The surface that the binder covers on its target, a helix-turn-helix domain-containing protein, runs from a loop, across a patch of proline, methionine and tyrosine side chains, and along the C-terminal helix. Much of it is nonpolar, with charged residues scattered along the way. The binder is a 68-residue minibinder that lays two helices against this surface. All structures and binding effects described here are inferred by computation, and none has been observed.

Target sequence: MDIMKFIEEAGGPAKAAVLLKETPRTVASWYNGERLPKPMVVCKLMKLTKGQLDYNRVYAPIIAKMAEKEAKALIKKAAE

Starting binder: QSSLSPGSKEKLLKLLIAEIFERLSKKYKKFMERWEQRQMEAALGGEAAEAAAEDDAEFDKMMEEDED

This is the structural model for those sequences.
Amino acid sequence: MDIMKFIEEAGGPAKAAVLLKETPRTVASWYNGERLPKPMVVCKLMKLTKGQLDYNRVYAPIIAKMAEKEAKALIKKAAE
Amino acid sequence: QSSLSPGSKEKLLKLLIAEIFERLSKKYKKFMERWEQRQMEAALGGEAAEAAAEDDAEFDKMMEEDED
């Protein structure tokens, strides 16, 4: 299970934030591919999920979302 | 009107995602290797609670300042 799936199954960033002991804004930033959690935050998430999340399961899907957003922006800019 | 067909836009999008993902993944991997080494060194030193805030700031700057 990756972080995006965890957020979706929790019922969205706000509900996931309660479970992960983070602010809704912070979790939304991960979910929307705006920011990566800091490494110490990932350590906390690994503990809270008893190892179901790890560095790769947190970072890879967020990075994939960031890449998608950047790629779409480049295509839009090129079409202008 | 768009100058690209939906199928061509889809193919271009997939290629760009793959390239950008690889670039970002390399930055993350390089940072994590250094971060893990610093955590090991801090553990050997015994009292390193304050150094963690500096790593957080460096992480934000590296991932946020993406100048192309």
């Amino acid at each position: 299970m990756d972080i995006m799936k965890f957020i979706e199954e929790a019922g969205g960033p706000a509900k996931a934030a309660v479970l992960l002991k983070e602010t809704p804004r912070t979790v939304a930033s991960w979910y929307n591919g705006e920011r990566l959690p800091k490494p110490m935050v990932v350590c906390k998430l690994m503990k809270l999920t008893k190892g179901q999340l790890d560095y790769n399961r947190v970072y890879a899907p967020i990075i994939a979302k960031m890449a998608e957003k950047e790629a779409k922006a480049l295509i839009k800019k090129a079409a202008e | 009107q768009s100058s690209l067909s939906p199928g061509s836009k889809e193919k271009l999008l997939k290629l760009l995602i793959a390239e950008i993902f690889e670039r970002l993944s390399k930055k993350y991997k390089k940072f994590m290797e250094r971060w893990e080494q610093r955590q090991m060194e801090a553990a050997l030193g015994g009292e390193a609670a304050e150094a963690a805030a500096e790593d957080d700031a460096e992480f934000d700057k590296m991932m946020e300042e993406d100048e192309d």

At the outset, the binder's first helix follows the target from Ile75 back to Tyr55 and Pro39, while its second covers the target's Leu36 to Pro39. Each round mutates the template, the best design so far, and is judged against it. Mutations always belong to the binder, and the residues they touch belong to the target.

Round 1 combines Tyr28Phe and Asp56Asn. Tyr28, in the first helix, rests on target Tyr59 and Ile63, and Asp56, in the second, lies against target Lys38. In this model, the pair appears to leave the binder no better or worse at binding. Phe28 keeps both partners and adds Leu36, while Asn56 stays beside Lys38. The lost hydroxyl and charge seem dispensable, and the template is unchanged.

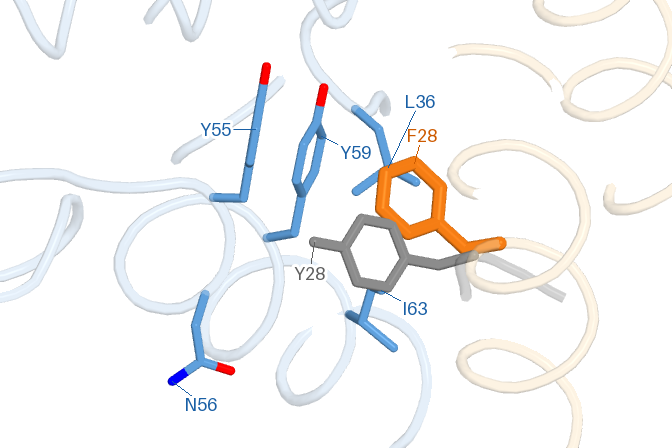
Tyr28Phe near target Leu36, Tyr59 and Ile63, with the old side chain in gray, the new one in orange and target residues in blue. Only one of the repeated predictions is pictured each time, with dashes for its possible hydrogen bonds; the discussion ignores those that don't recur across predictions.

Round 2 makes Ile20Leu and Trp35Glu in the first helix. Ile20 sits on target Ala67, Glu70 and Ala71, and Trp35 covers target Pro39, Met40, Cys43 and Tyr55. The predicted effect is unfavorable for binding. Leu20 retains its partners, but Glu35 gives up Pro39 and Met40, and binder Arg23 loses its salt bridge to target Glu70. A carboxylate is probably a poor replacement for a broad ring on this nonpolar patch.

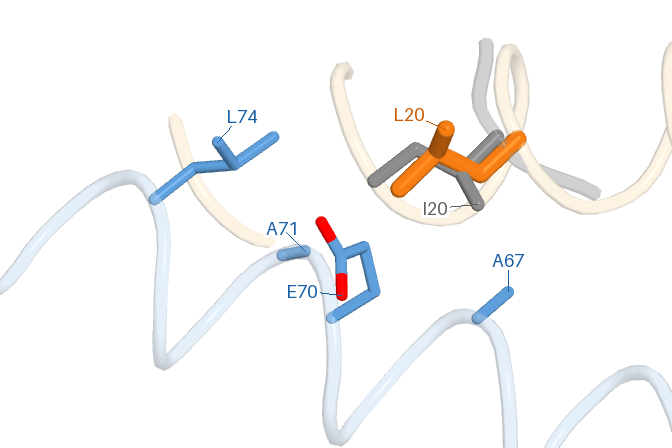
Ile20Leu beside target Ala67, Glu70, Ala71 and Leu74.

Round 3 tries Phe21Tyr and Phe31Met, where the original rings touch target Ala60, Ile63 and Ala64, and target Pro39, respectively. These mutations are expected to leave binding about as it is. Tyr21 slips off Ala60 and Met31 finds no lasting partner, suggesting that neither lost contact matters much. The starting design remains the template.

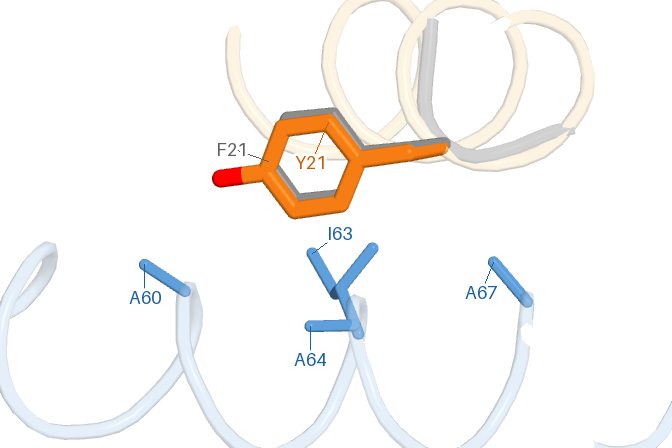
Phe21Tyr beside target Ala60, Ile63, Ala64 and Ala67.

Round 4 introduces Ile17Thr and Leu24Arg along the first helix. Ile17 lies against target Ala67 and Glu68, and Leu24 against target Ile63. In the model, the binder comes out better at binding, and this variant becomes the template. Thr17 keeps the same neighbors. Arg24 still leans on Ile63 but also forms a salt bridge with Glu70, plausibly because its long stem and charged tip can serve both. Binder Glu67 also pairs with target Arg35.

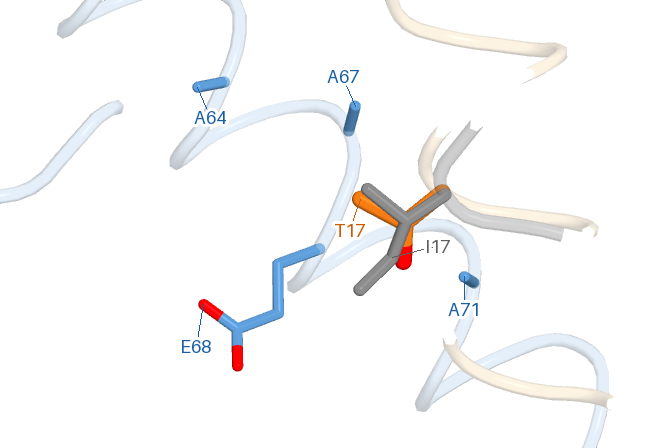
Ile17Thr among target Ala64, Ala67, Glu68 and Ala71.

Round 5 changes adjacent arginines through Arg23Leu and Arg24Glu. Arg23 now only grazes target Glu70, whereas Arg24 bridges to it and touches target Ile63. The computed effect on binding is strongly unfavorable. The variant cannot be placed reliably on the target, so its contacts are unknown. Removing both positive charges and putting an acid near Glu70 likely turns attraction into repulsion.

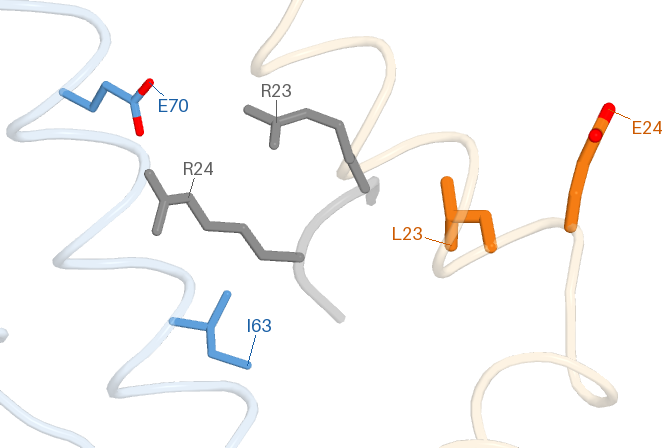
Arg24Glu and Arg23Leu near target Ile63 and Glu70, with the variant laid onto the earlier design's pose.

Round 6 pairs Phe21Tyr with Phe59Ser. Phe21 contacts target Ala60, Ile63 and Ala64, while Phe59, in the second helix, spans target Leu36, Pro37, Lys38, Pro39 and Tyr59. The pair is expected to weaken binding. Tyr21 holds its partners, but Ser59 merely brushes Lys38, and the salt bridge to target Arg35 disappears. Serine seems too small to cover the loop, making it the likelier cause.

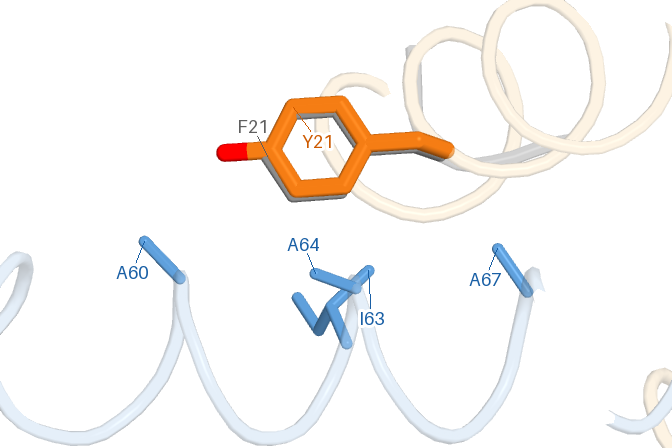
Phe21Tyr with target Ala60, Ile63, Ala64 and Ala67.

Round 7 brings Leu13Gln, Lys29Asn and Glu67Lys. Leu13 touches target Ala71, Lys72 and Ile75, Lys29 lies on target Tyr55 with a backbone hydrogen bond, and Glu67 pairs with target Arg35. Modelled binding appears neither better nor worse, so the template stands. Gln13 loses Ala71, Asn29 lets go of Tyr55, and Lys67 puts a like charge near Arg35. The contacts do not explain this tolerance.

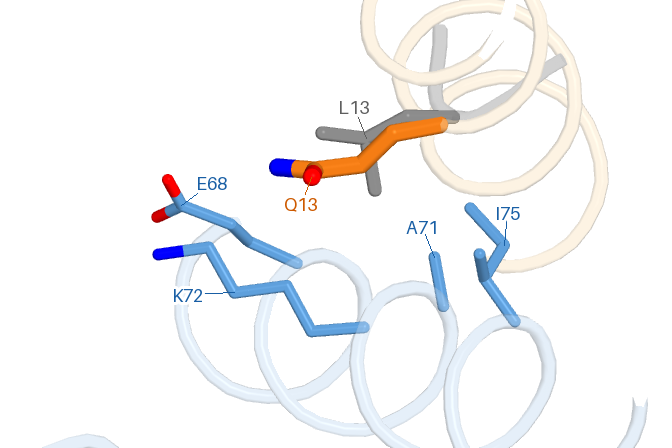
Leu13Gln beside target Glu68, Ala71, Lys72 and Ile75.

Round 8 applies Met32Gly and Trp35Phe in the first helix. Met32 nestles against target Pro39, Tyr55 and Tyr59, and Trp35 against target Pro39, Met40 and Cys43. The predicted effect is unfavorable. Gly32 scarcely reaches Tyr55, and Phe35 shifts onto Cys43, Met46 and Tyr55. Glycine removes nonpolar packing and tends to destabilize helices, costs that new contacts from the second helix to target Met40 apparently cannot offset.

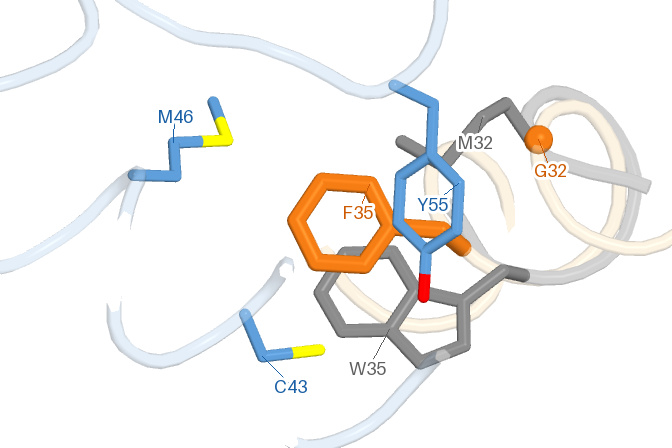
Trp35Phe and Met32Gly near target Cys43, Met46 and Tyr55, with the old binder laid onto the new pose.

Round 9 makes Asp56Ala and Asp66Glu in the second helix, where the aspartates just skim target Lys38 and Glu70, respectively. The changes are expected to weaken binding. Neither replacement touches the target consistently, and binder Met32 loses target Pro39. The cause may be indirect, since such faint original contacts explain little.

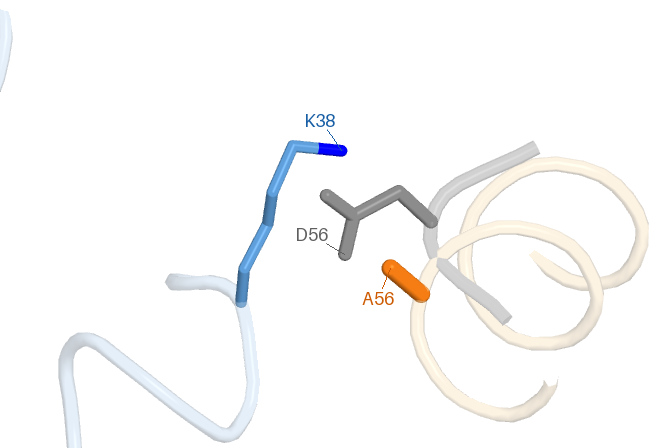
Asp56Ala near target Lys38.

Round 10 stays on that helix with Asp55Ala and Met63Gln. Asp55 has no regular partner, and Met63 rests on target Arg35 and Leu36. In this model, the mutations appear to make a better binder, and both are carried forward. Gln63 preserves the packing and adds a hydrogen bond to the backbone of Leu36. Loops often leave backbone groups available to an amide, which may explain the gain, although Ala55, still out of contact, could help by favoring the helix.

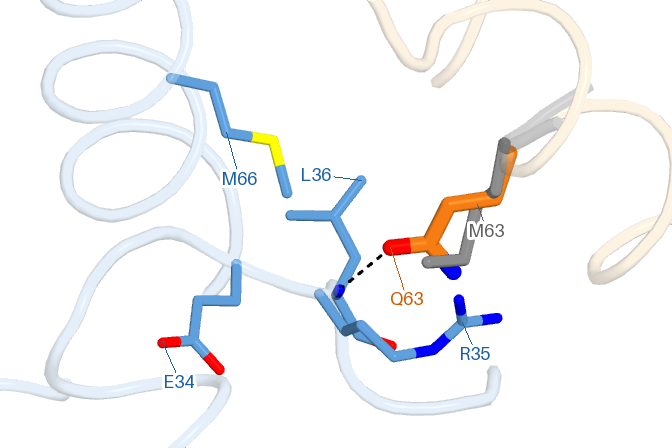
Met63Gln beside target Glu34, Arg35, Leu36 and Met66.

Round 11 tests Leu16Ile and Ser25Leu in the first helix. Leu16 meets target Ala71 and Ile75, while Ser25 hardly reaches target Ile63. The computed effect is favorable for binding, and the template takes both. Ile16 keeps the same partners, whereas Leu25 extends across Tyr59, Ala60 and Ile63. Covering nonpolar surface that serine left open is the likely benefit.

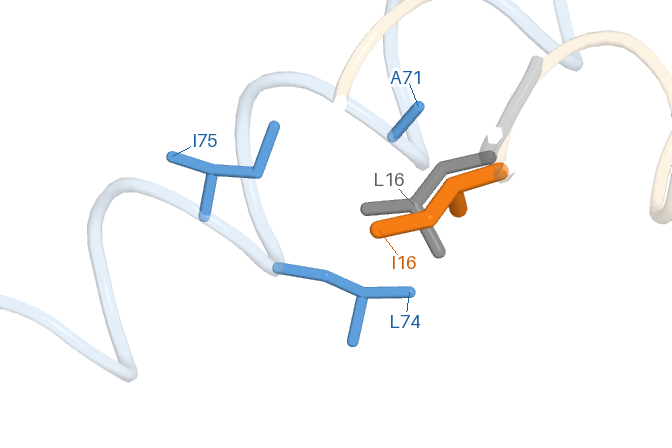
Leu16Ile beside target Ala71, Leu74 and Ile75.

Round 12 combines Pro6Gly, Lys29Val and Gln37Arg, all in the first helix. Only Lys29 currently touches the target, lightly, at Asn56. The set is expected to improve binding and becomes the template. Val29 grazes Tyr55 and Asn56, while Gly6 and Arg37 stay clear. Binder Tyr28, Met32 and Glu33 gain contacts with target Tyr59, Val42 and Tyr55, respectively. The helix may be settling more snugly, though no single mutation can be credited.

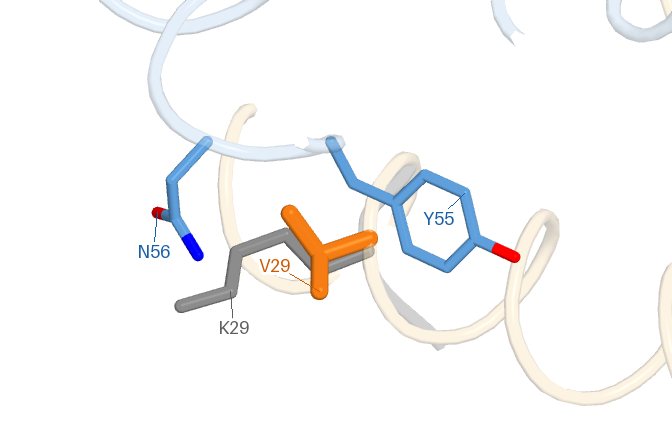
Lys29Val near target Tyr55 and Asn56.

Round 13 makes Ile16Phe and Leu25Ala. Ile16 contacts target Ala71 and Ile75, and Leu25 covers target Tyr59, Ala60 and Ile63. In the model, the binder appears much worse at binding. Phe16 keeps its partners, but Ala25 retains only a glancing contact with Ile63. Uncovering that patch is a plausible cause, though the bulky ring at 16 may also fit poorly.

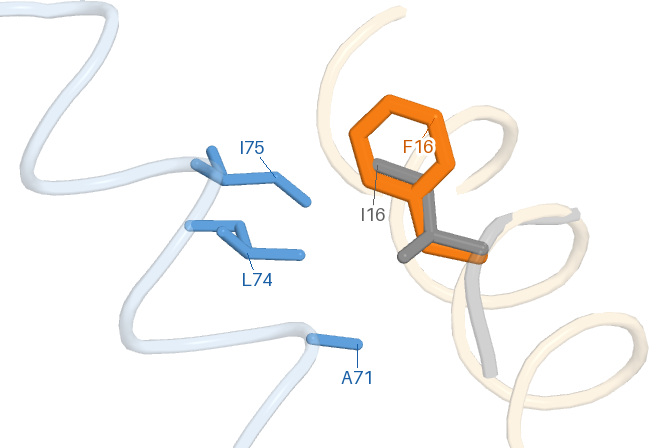
Ile16Phe beside target Ala71, Leu74 and Ile75.

Round 14 tries Phe21Ala, Trp35Phe and Glu67Ala. Phe21 lies on target Ala60, Ile63 and Ala64, Trp35 lies on target Pro39, Met40 and Cys43, and Glu67 bridges to target Arg35. The predicted effect is neutral, and the template is kept. Phe35 covers the same residues as tryptophan, Ala21 only skims Ile63 and Ala67, and the salt bridge goes. Both the ring at 21 and that bridge seem expendable here, and the tolerance of Phe35 hints that glycine was the trouble in round 8.

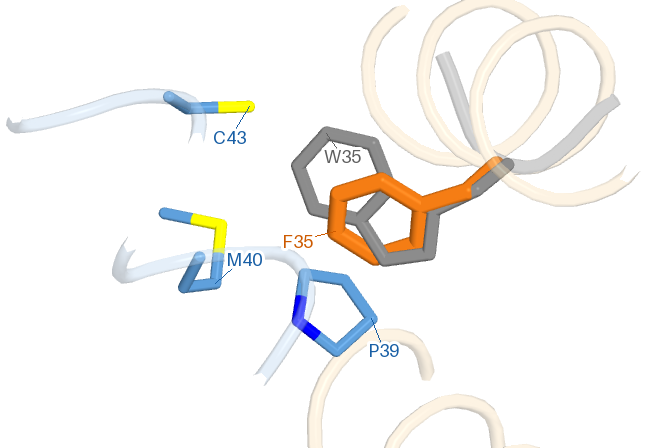
Trp35Phe against target Pro39, Met40 and Cys43.

Round 15 introduces Leu25Val and Met32Tyr. Leu25 spans target Tyr59, Ala60 and Ile63, and Met32 touches target Pro39, Val42, Tyr55 and Tyr59. The pair is expected to weaken binding. Val25 reaches only Ile63. Tyr32 keeps methionine's partners, but binder Glu36 loses a hydrogen bond to target Tyr55, and binder Phe59 parts from target Tyr59. Valine may be too short, and the rigid ring may displace its neighbors.

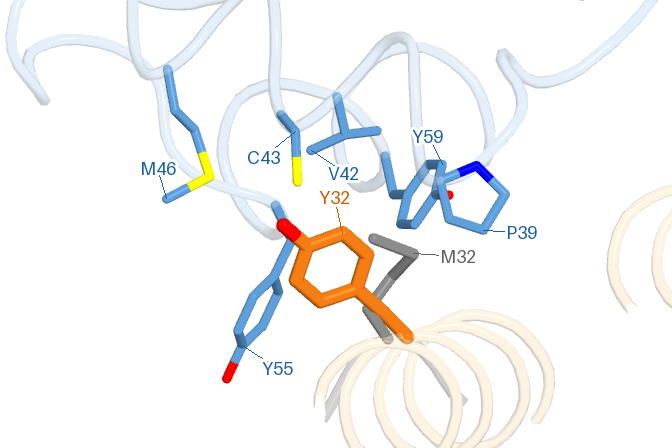
Met32Tyr among target Pro39, Val42, Tyr55 and Tyr59.

Round 16 applies Ile20Lys, Trp35Asp and Asp60Tyr. Ile20 sits on target Ala67, Glu70 and Ala71, Trp35 covers target Pro39, Met40 and Cys43, and Asp60, in the second helix, bridges to target Lys38. Modelled binding comes out far worse. Lys20 loses Ala71, Asp35 barely reaches Pro39, and Tyr60 has no stable partner. Charges on largely nonpolar sites and a broken salt bridge could all contribute.

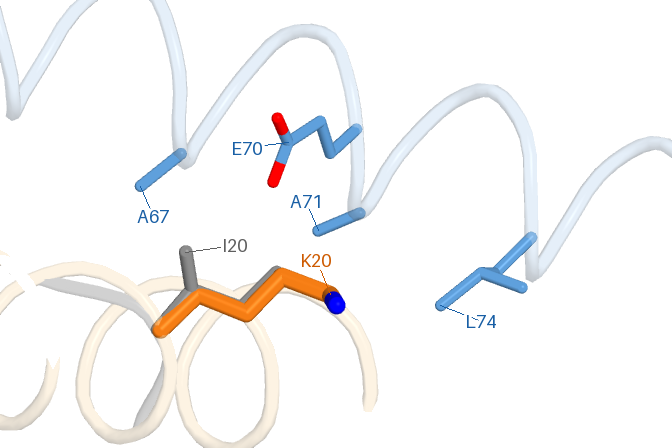
Ile20Lys beside target Ala67, Glu70, Ala71 and Leu74.

Round 17 makes Ala52Glu and Asp60Glu in the second helix. Ala52 has no consistent contact, and Asp60 pairs with target Lys38. The computed effect is neutral for binding, leaving the template in place. Glu52 reaches Met40, and Glu60 switches to Arg35. One salt bridge apparently substitutes for another along this basic loop.

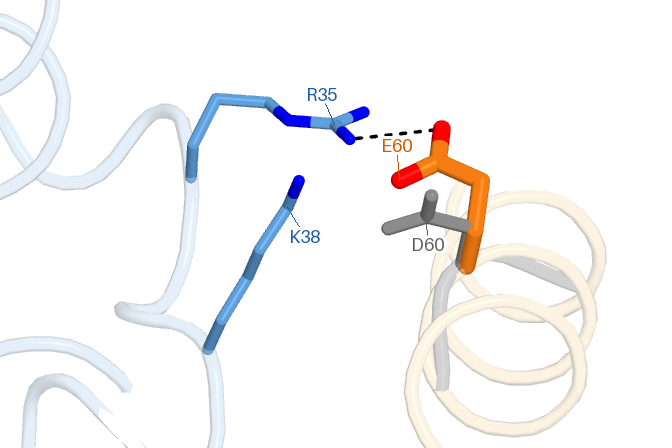
Asp60Glu near target Arg35 and Lys38.

Round 18 combines Glu36Gln, Ala48Met and Ala52Glu. Glu36, in the first helix, hydrogen-bonds to target Tyr55, while neither second-helix alanine engages the target. The set is expected to weaken binding. Gln36 keeps the bond, Met48 makes no lasting contact, and Glu52 again touches Met40. A neutral amide can be a weaker acceptor than a carboxylate, but the contacts leave the cause unclear.

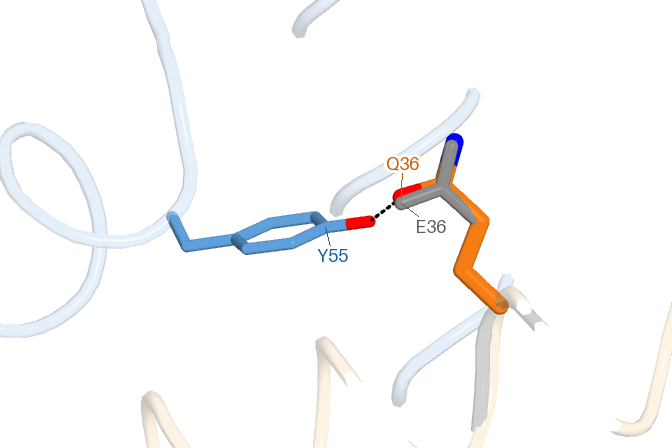
Glu36Gln beside target Tyr55.

Round 19 tests Gln39Lys and Phe59Leu. Gln39, in the first helix, has no regular partner, and Phe59 covers target Leu36 through Pro39 as well as target Tyr59. In this model, the pair appears to leave the binder much worse at binding. Lys39 brushes Cys43 and Tyr55, Leu59 retains only Leu36, and binder Arg24 and Leu25 both lose target Ile63. A nonpolar side chain alone seems insufficient at 59, where the ring may help position both helices.

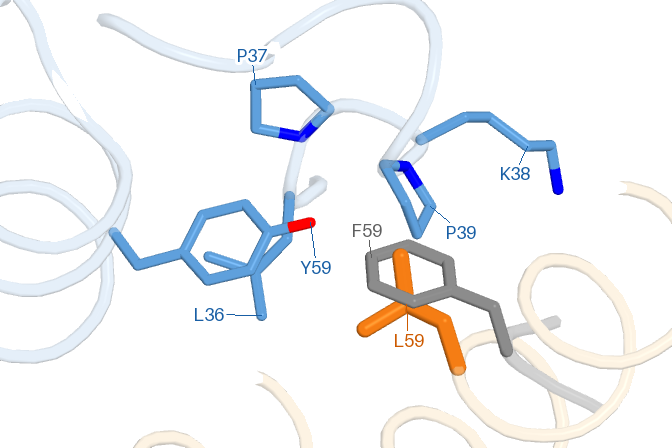
Phe59Leu against target Leu36, Pro37, Lys38, Pro39 and Tyr59.

The best design is therefore the template from round 12, carrying Pro6Gly, Leu16Ile, Ile17Thr, Leu24Arg, Ser25Leu, Lys29Val, Gln37Arg, Asp55Ala and Met63Gln. It is predicted to bind far better than the starting design, with a confidently modelled interface.

Final binder: QSSLSGGSKEKLLKLITAEIFERRLKKYVKFMERWERRQMEAALGGEAAEAAAEADAEFDKMQEEDED

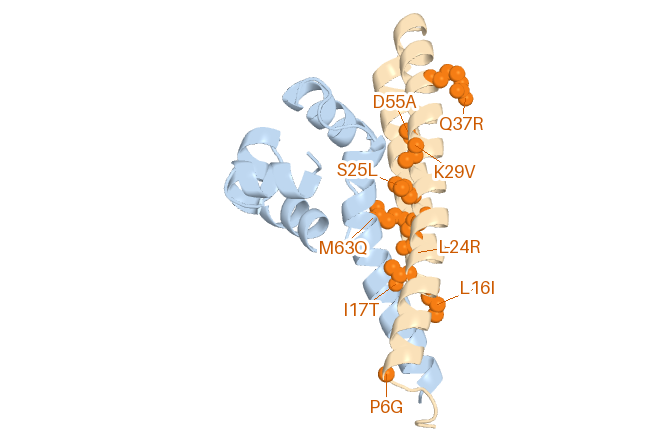
The whole final complex, with the target in pale blue, the binder in pale orange and side chains that differ from the start as orange spheres.

Because the mutations came in groups, the preferences at individual positions remain inferences. The predictions favor a broad nonpolar core. In the binder, that means phenylalanine at 59 over the target's Leu36 to Pro39, tryptophan or phenylalanine at 35 over target Pro39, Met40 and Cys43, and methionine at 32 against target Tyr55 and Tyr59. Leucine at 25 covers target Tyr59, Ala60 and Ile63, and aliphatic side chains at 16 and 20 continue along the target's C-terminal helix.

Around this core, the predictions favor polar groups with matching partners: arginine at binder position 24 for target Glu70, glutamine at 63 for the backbone of target Leu36, an acid at 60 for target Lys38 or Arg35, and glutamate at 36 for target Tyr55. Binder positions 13, 21, 31 and 67 appear more forgiving. The changes to avoid are those that accompany predicted losses: smaller side chains at 25 or 59, acids at 24 or 35, glycine or tyrosine at 32, lysine at 20 and phenylalanine at 16.